Researcher: The target is dTDP-3-amino-3,6-dideoxy-alpha-D-galactopyranose 3-N-acetyltransferase.

Target sequence: MNNIKKTAIIKDSKVGRRTKIWEFANVYGCDIGDDCNIGSYVEVQNDVKIGHRVTISSHAFICSLVTIEDDVFVGHGVTTINDIHPPSYKRTGSKDQWKKTLIKKGAVIGSNATIFPVTIGENAIVGAGAVVTKDVSDNCVVTGNPAKIVNRKST

Starting nanobody, numbered sequentially along the chain: QVQLVESGGGLVQAGGTLKLSCAASGSISRILRMAWYRQAPGKQRELVASILFTDRTKYADSVKGRFTISKDNAENTLYLRMNSLKPEDTAVYYCKALIEVGFDLEFYWGQGTQVTVSS

A model of the two together, with the target as the first chain:
């Protein structure tokens, strides 16, 4: 049994057991696993896959073609991007020009980070406010704009 | 500001049991990971057990089946119950946590508590 607040909009989506979706979230065309927490004012677009025990904090924007694996924490106001050339000649809604993002299990994404189409490794940490333009290896910590590896382990 | 304080260490005979505690205090927004590490004399600090905000746990092979990590979210306290203790478990045990404070997402360490297991 899941718990979806009355003001949330859910369309064409699978929502797992015990997953909570808070006020004013907008969730469509996606799959969300069990025991997740989807914060207020979160948008989760079509063709997103979210695993189990994922927290997506309020005001985050999870664009199409993002996959989030189990036990990931996404901070407040995190923005994902799938169109790195926004003035592409026409906005057609075609996914052919959009890029994928993978956030692997156990990763922590700090509040207000911007995530370009990349792979974020297992248990990696993205510092608050970071702008991630390149893949992040497993167990690495990155911070800054553009995000750079910090000399310390994430575990 | 943020402080981790371990307790519960001491001297124990082989085969015995100890329970360690780690209390977190200060300006804490969220605790995302907590872990126990240990360091024996002349050795590098090693991970013993960890627990995520989701309650998923991991254990070092050397302690699996003997040690249990748990937490109390209401008290911001981490526990390590250690059963069937062996002399090779002798070490200083450290609490580590990944904590969000304001904008920052940082690791904090406790000062450590000594565990000594005699033959």

Modeller: All structures and binding outcomes here are computed predictions, not measurements.

Researcher: What does L32D do in the binder's CDR1?

Modeller: It is predicted to weaken binding greatly. The leucine rests against the target's F73, whereas with aspartate no reliable complex emerges. A charged carboxylate is probably a poor substitute for a hydrocarbon beside that aromatic ring. The starting design remains the template, the best so far on which each mutant is built.

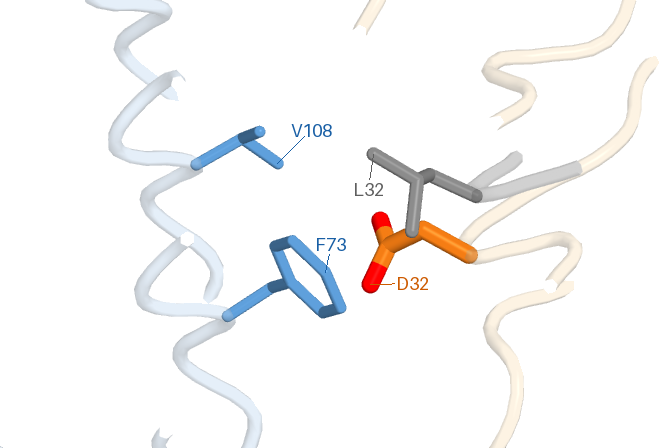
L32D is shown near target F73 and V108, with the old side chain gray, the new one orange and target residues blue. In every panel, a dashed line is a polar contact in that particular model; a bond that most other predictions lack is treated as absent in the text.

Researcher: And T54S, in CDR2?

Modeller: Predicted binding is improved. Serine keeps threonine's hydrogen bond to target D71 and its contact with target R53, while the binder's F53 and R56 now also lie against D71. Dropping the methyl group may let the loop settle closer without sacrificing the hydroxyl. This mutant becomes the template.

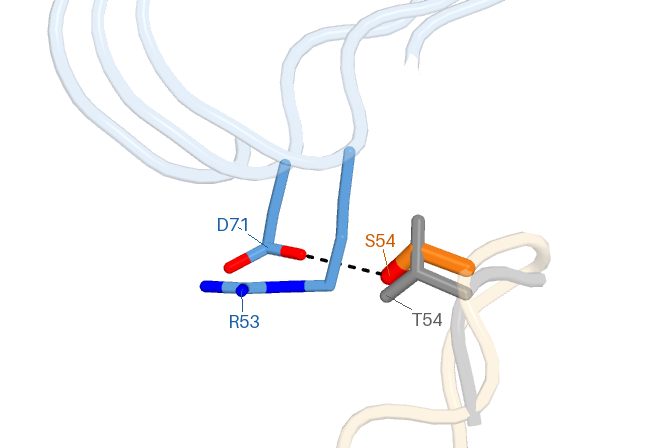
T54S is shown with target R53 and D71.

Researcher: What about R33Y in CDR1?

Modeller: This mutant is predicted to bind far more weakly. The arginine hydrogen-bonds to the backbone of target G106, N123 and S154 and lies along N123 and I125. With tyrosine, the binder has no dependable placement. A rigid ring with a single hydroxyl presumably cannot bridge those backbone groups as a flexible arginine can.

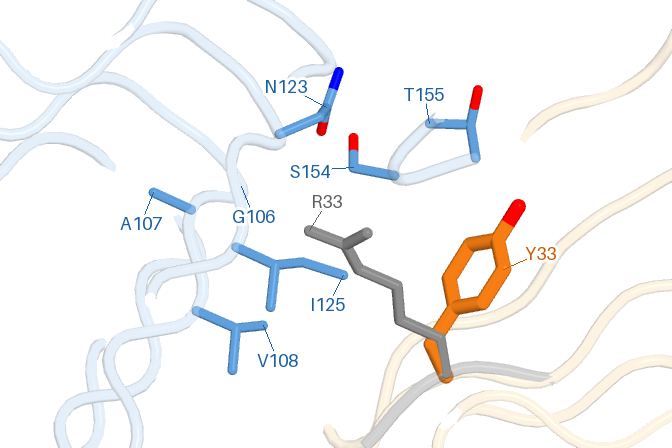
R33Y, laid onto the earlier design's pose, is shown with target residues including G106, N123, I125 and S154.

Researcher: How does F53L fare in CDR2?

Modeller: Predicted binding is sharply reduced. The phenylalanine covers target T55, D71, V72 and F73, while leucine only grazes T55 and F73. Being hydrophobic is apparently not enough here, as the smaller, branched side chain leaves much of the patch uncovered.

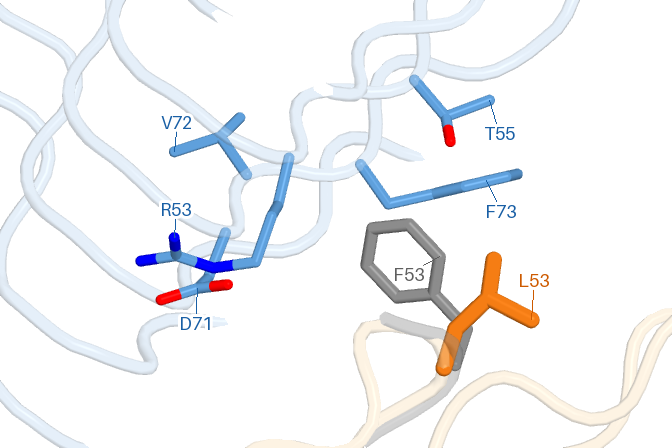
F53L is shown with target R53, T55, D71, V72 and F73.

Researcher: Next door, what happens with L52R?

Modeller: The replacement is predicted to weaken binding substantially. Leucine sits against target D71. Arginine instead hydrogen-bonds to target N123 and the backbone of G106, and the binder's F53 loses contact with target D71 and V72. The new bonds seem not to repay the disturbed packing, and they involve residues that the binder's R33 already engages.

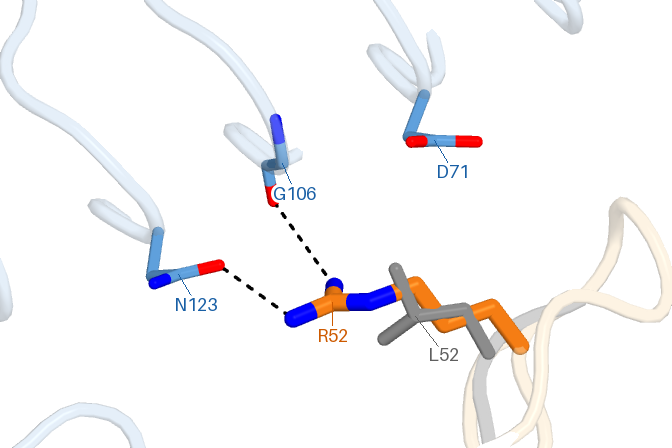
L52R is shown with target D71, G106 and N123.

Researcher: What does R56T do, further along CDR2?

Modeller: It is predicted to strengthen binding. The arginine touches target R53 and D71, which puts its positive charge close to that of R53. Threonine stays against D71 and hydrogen-bonds to both residues. The gain plausibly comes from exchanging repulsion for a short, neutral side chain that can donate and accept hydrogen bonds. R56T joins T54S in the template.

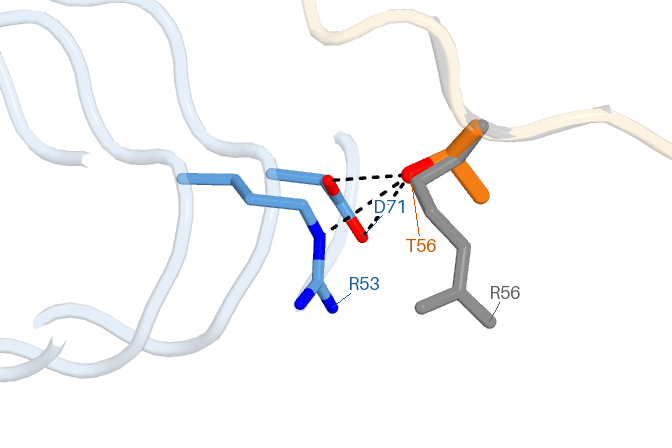
R56T is shown with target R53 and D71.

Researcher: Back in CDR1, what about R30L?

Modeller: Predicted binding is essentially unchanged. Arginine and leucine each rest on target F73, suggesting that in this template a hydrocarbon stretch serves about as well with or without a charged tip. The template keeps R30.

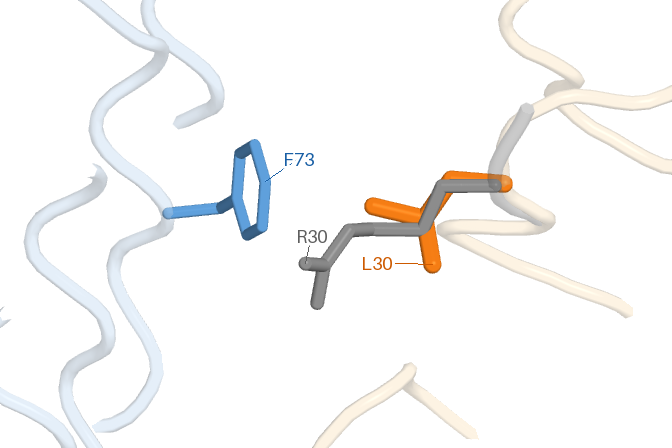
R30L is shown with target F73.

Researcher: And F103D in CDR3?

Modeller: That mutant is predicted to bind more weakly. The phenylalanine only brushes target A128, and aspartate makes similarly faint contact with target S111, N112 and A128. Elsewhere, the binder's R30 gains a hydrogen bond to target S57 and its S54 meets target D71, but its F53 slips off D71 and V72. The cost may be indirect, since the local contacts explain little.

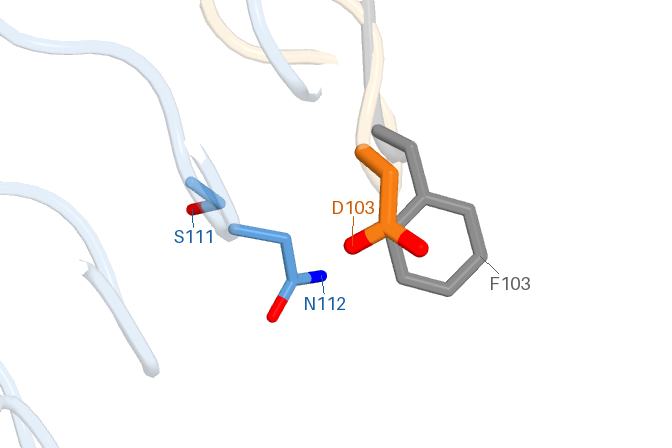
F103D is shown with target S111 and N112.

Researcher: What happens with F53W?

Modeller: Predicted binding is reduced. Tryptophan touches the same target residues as phenylalanine, T55, D71, V72 and F73, so the contacts alone do not account for the drop. Taken with the leucine mutant, it suggests that phenylalanine's size and shape suit this patch, with the larger ring tolerated better than the aliphatic chain.

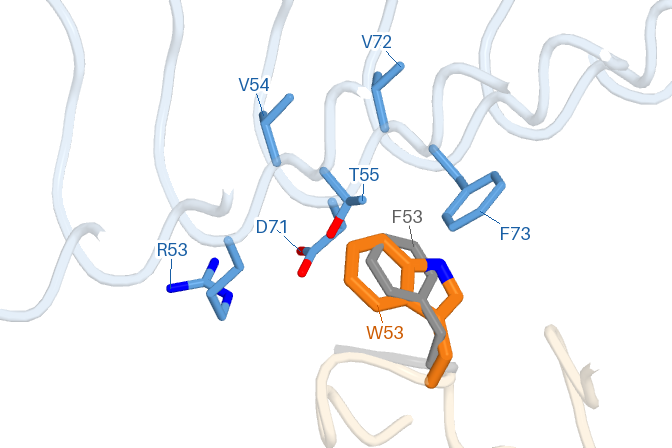
F53W is shown with target residues including T55, D71, V72 and F73.

Researcher: How about tryptophan in CDR1, with R33W?

Modeller: A large loss of binding is predicted. As with tyrosine, no trustworthy complex emerges to replace the one in which arginine bonds to the backbone of target G106, N123 and S154. Aromatic bulk appears unable to stand in for arginine's reach, positive charge and hydrogen-bond donors.

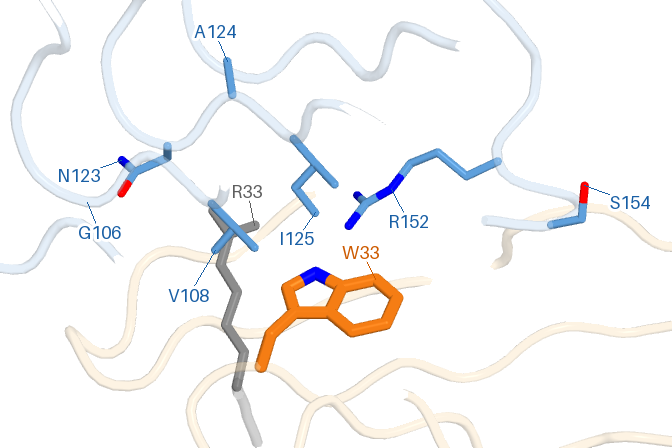
R33W is shown with target residues including G106, N123, I125 and S154.

Researcher: What does L32I do?

Modeller: This mutant is predicted to bind more tightly. In the current template, leucine touches target F73 and V108, and isoleucine does the same. The difference appears at the binder's R30, which gains a hydrogen bond to target S57 and contact with H76. Branching nearer the backbone may reposition CDR1 while preserving the nonpolar contact that aspartate could not supply. L32I enters the template.

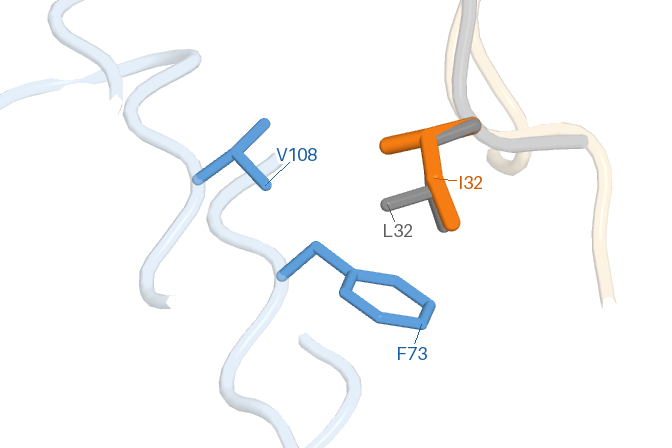
L32I is shown with target F73 and V108.

Researcher: With that template, what about R30K?

Modeller: It is predicted to weaken binding. Arginine now hydrogen-bonds to target S57 and H76 and lies against F73 and H76, but lysine retains only F73. The binder also loses the bond from its R33 to the target's S154 backbone and the salt bridge from its E106 to target R152. Charge alone seems insufficient, and arginine's broad tip may matter now that it has partners. Leucine's neutral result came before these bonds formed.

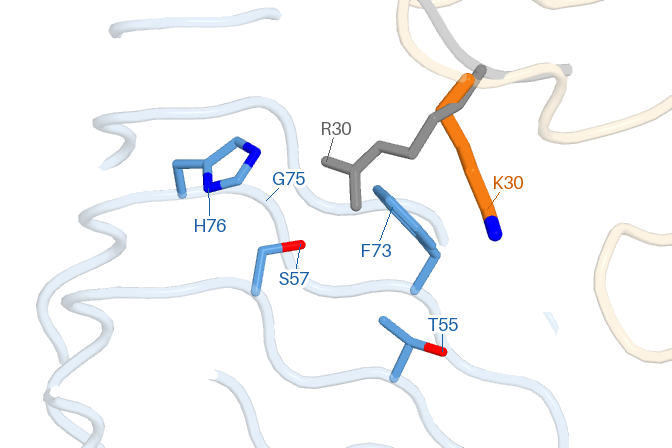
R30K is shown with target residues including S57, F73 and H76.

Researcher: And T56Y in CDR2?

Modeller: Predicted binding is reduced. Tyrosine still touches target D71 but lacks threonine's hydrogen bonds to R53 and D71. Although the binder's S54 gains contact with D71, its L52 and F53 lose theirs, and F53 also leaves target V72. The ring probably holds its hydroxyl too far out and displaces the loop.

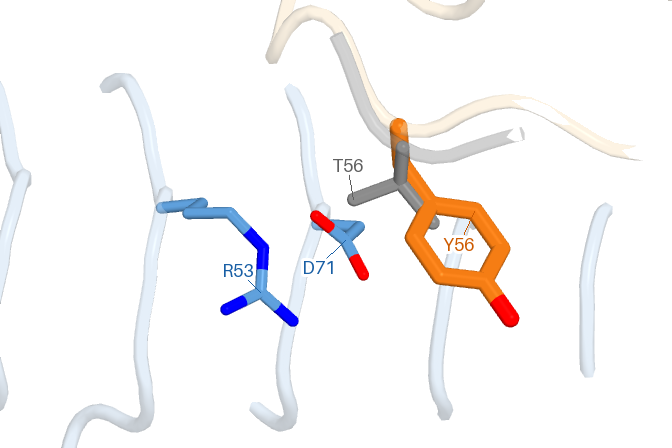
T56Y is shown with target R53 and D71.

Researcher: What happens with L98F in CDR3?

Modeller: The mutant is predicted to bind much more weakly. Both side chains lie against target V108 and I125, but with phenylalanine the binder's R30 loses its hold on target S57 and H76. The larger ring may shift the binder enough to disrupt CDR1 without reaching any new partner itself.

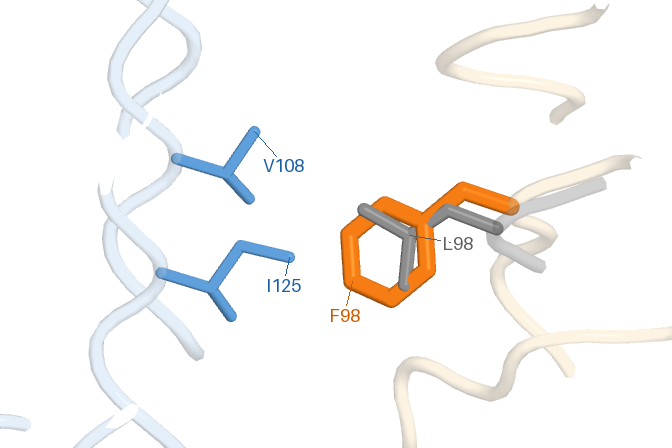
L98F is shown with target V108 and I125.

Researcher: What if S54T restores the original threonine?

Modeller: Predicted binding falls steeply. Like serine, threonine touches target R53 and hydrogen-bonds to D71. However, the binder's F53 loses contact with target D71, its R30 no longer stacks against target H76, and its R33 loses the bond to the target's S154 backbone. This agrees with the earlier comparison, and suggests that the extra methyl disturbs the fit well beyond its own site.

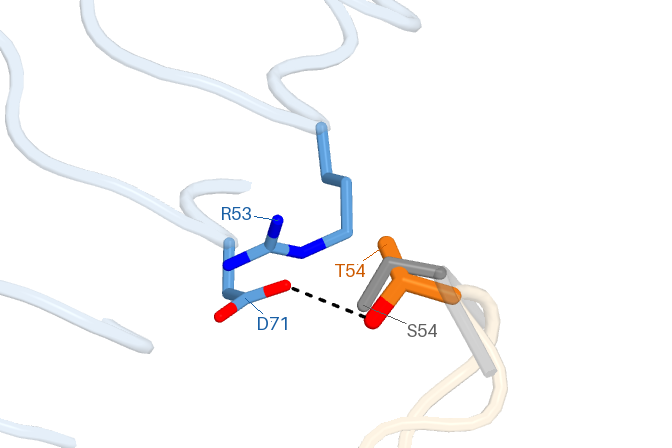
S54T is shown with target R53 and D71.

Researcher: And going smaller, with S54G?

Modeller: This is also predicted to weaken binding greatly. Glycine cannot make serine's hydrogen bond to target D71 and hardly reaches R53. The binder's F53 comes away from target D71 and V72, and its R33 again loses the bond to target S154. Glycine may also loosen the loop. The position seems to need a hydroxyl with as little bulk as possible.

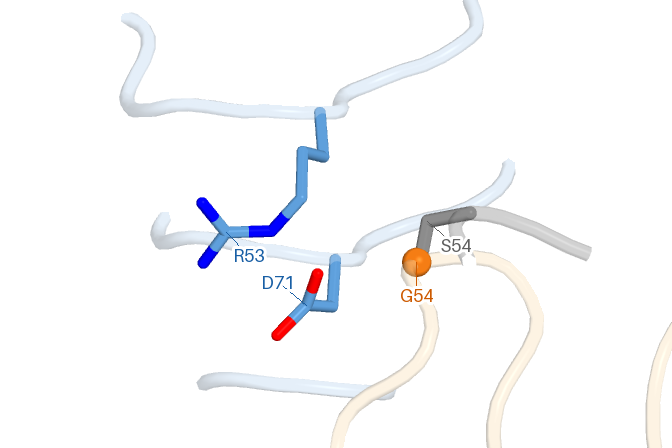
S54G is shown with target R53 and D71.

Researcher: What does F107Q do in CDR3?

Modeller: Predicted binding stays about the same. Phenylalanine rests on target I125 and S154, whereas glutamine hydrogen-bonds to the backbone of target K153. The salt bridge between binder E106 and target R152 disappears as well. The new bond may roughly offset these losses, and the template keeps F107.

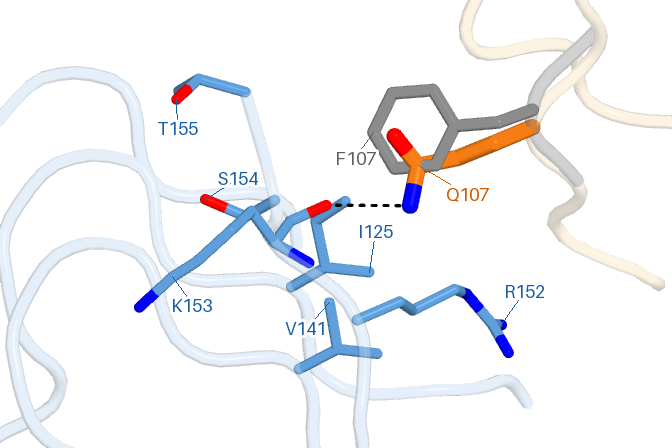
F107Q is shown with target residues including I125, R152, K153 and S154.

Researcher: Which design is best overall?

Modeller: The template carrying L32I, T54S and R56T, which is predicted to bind far more tightly than the starting design, with a confidently modelled interface.

Its sequence is: QVQLVESGGGLVQAGGTLKLSCAASGSISRIIRMAWYRQAPGKQRELVASILFSDTTKYADSVKGRFTISKDNAENTLYLRMNSLKPEDTAVYYCKALIEVGFDLEFYWGQGTQVTVSS

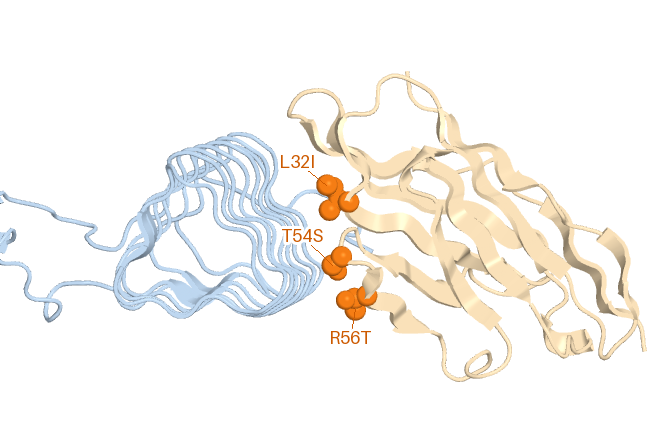
The final complex is shown with the target pale blue, the binder pale orange and the side chains that differ from the start as orange spheres.

Researcher: So what does this target want from a binder?

Modeller: In CDR1, the predictions favor R33 reaching the backbone of target G106, N123 and S154, and nonpolar I32 against target F73 and V108. With I32 present, they prefer arginine to lysine at binder position 30, where it bonds to target S57 and H76.

In CDR2, they favor F53 across target T55, D71, V72 and F73, with L52 beside it. The small hydroxyl side chains of binder S54 and T56 suit the oppositely charged target pair R53 and D71.

In CDR3, they favor L98 against target V108 and I125 and retain F103, while position 107 accepts phenylalanine or glutamine. Binder Y37 and K96 also bond to the backbone of target T155, though no mutant tests them.

The predictions argue against aspartate at binder positions 32 and 103, arginine at 52 and 56, and aromatic rings at 33, 56 and 98. They also disfavor leucine or tryptophan at 53 and threonine or glycine at 54. Overall, they favor modest side-chain adjustments that preserve neighboring contacts over added bulk or new hydrogen bonds that cost existing packing.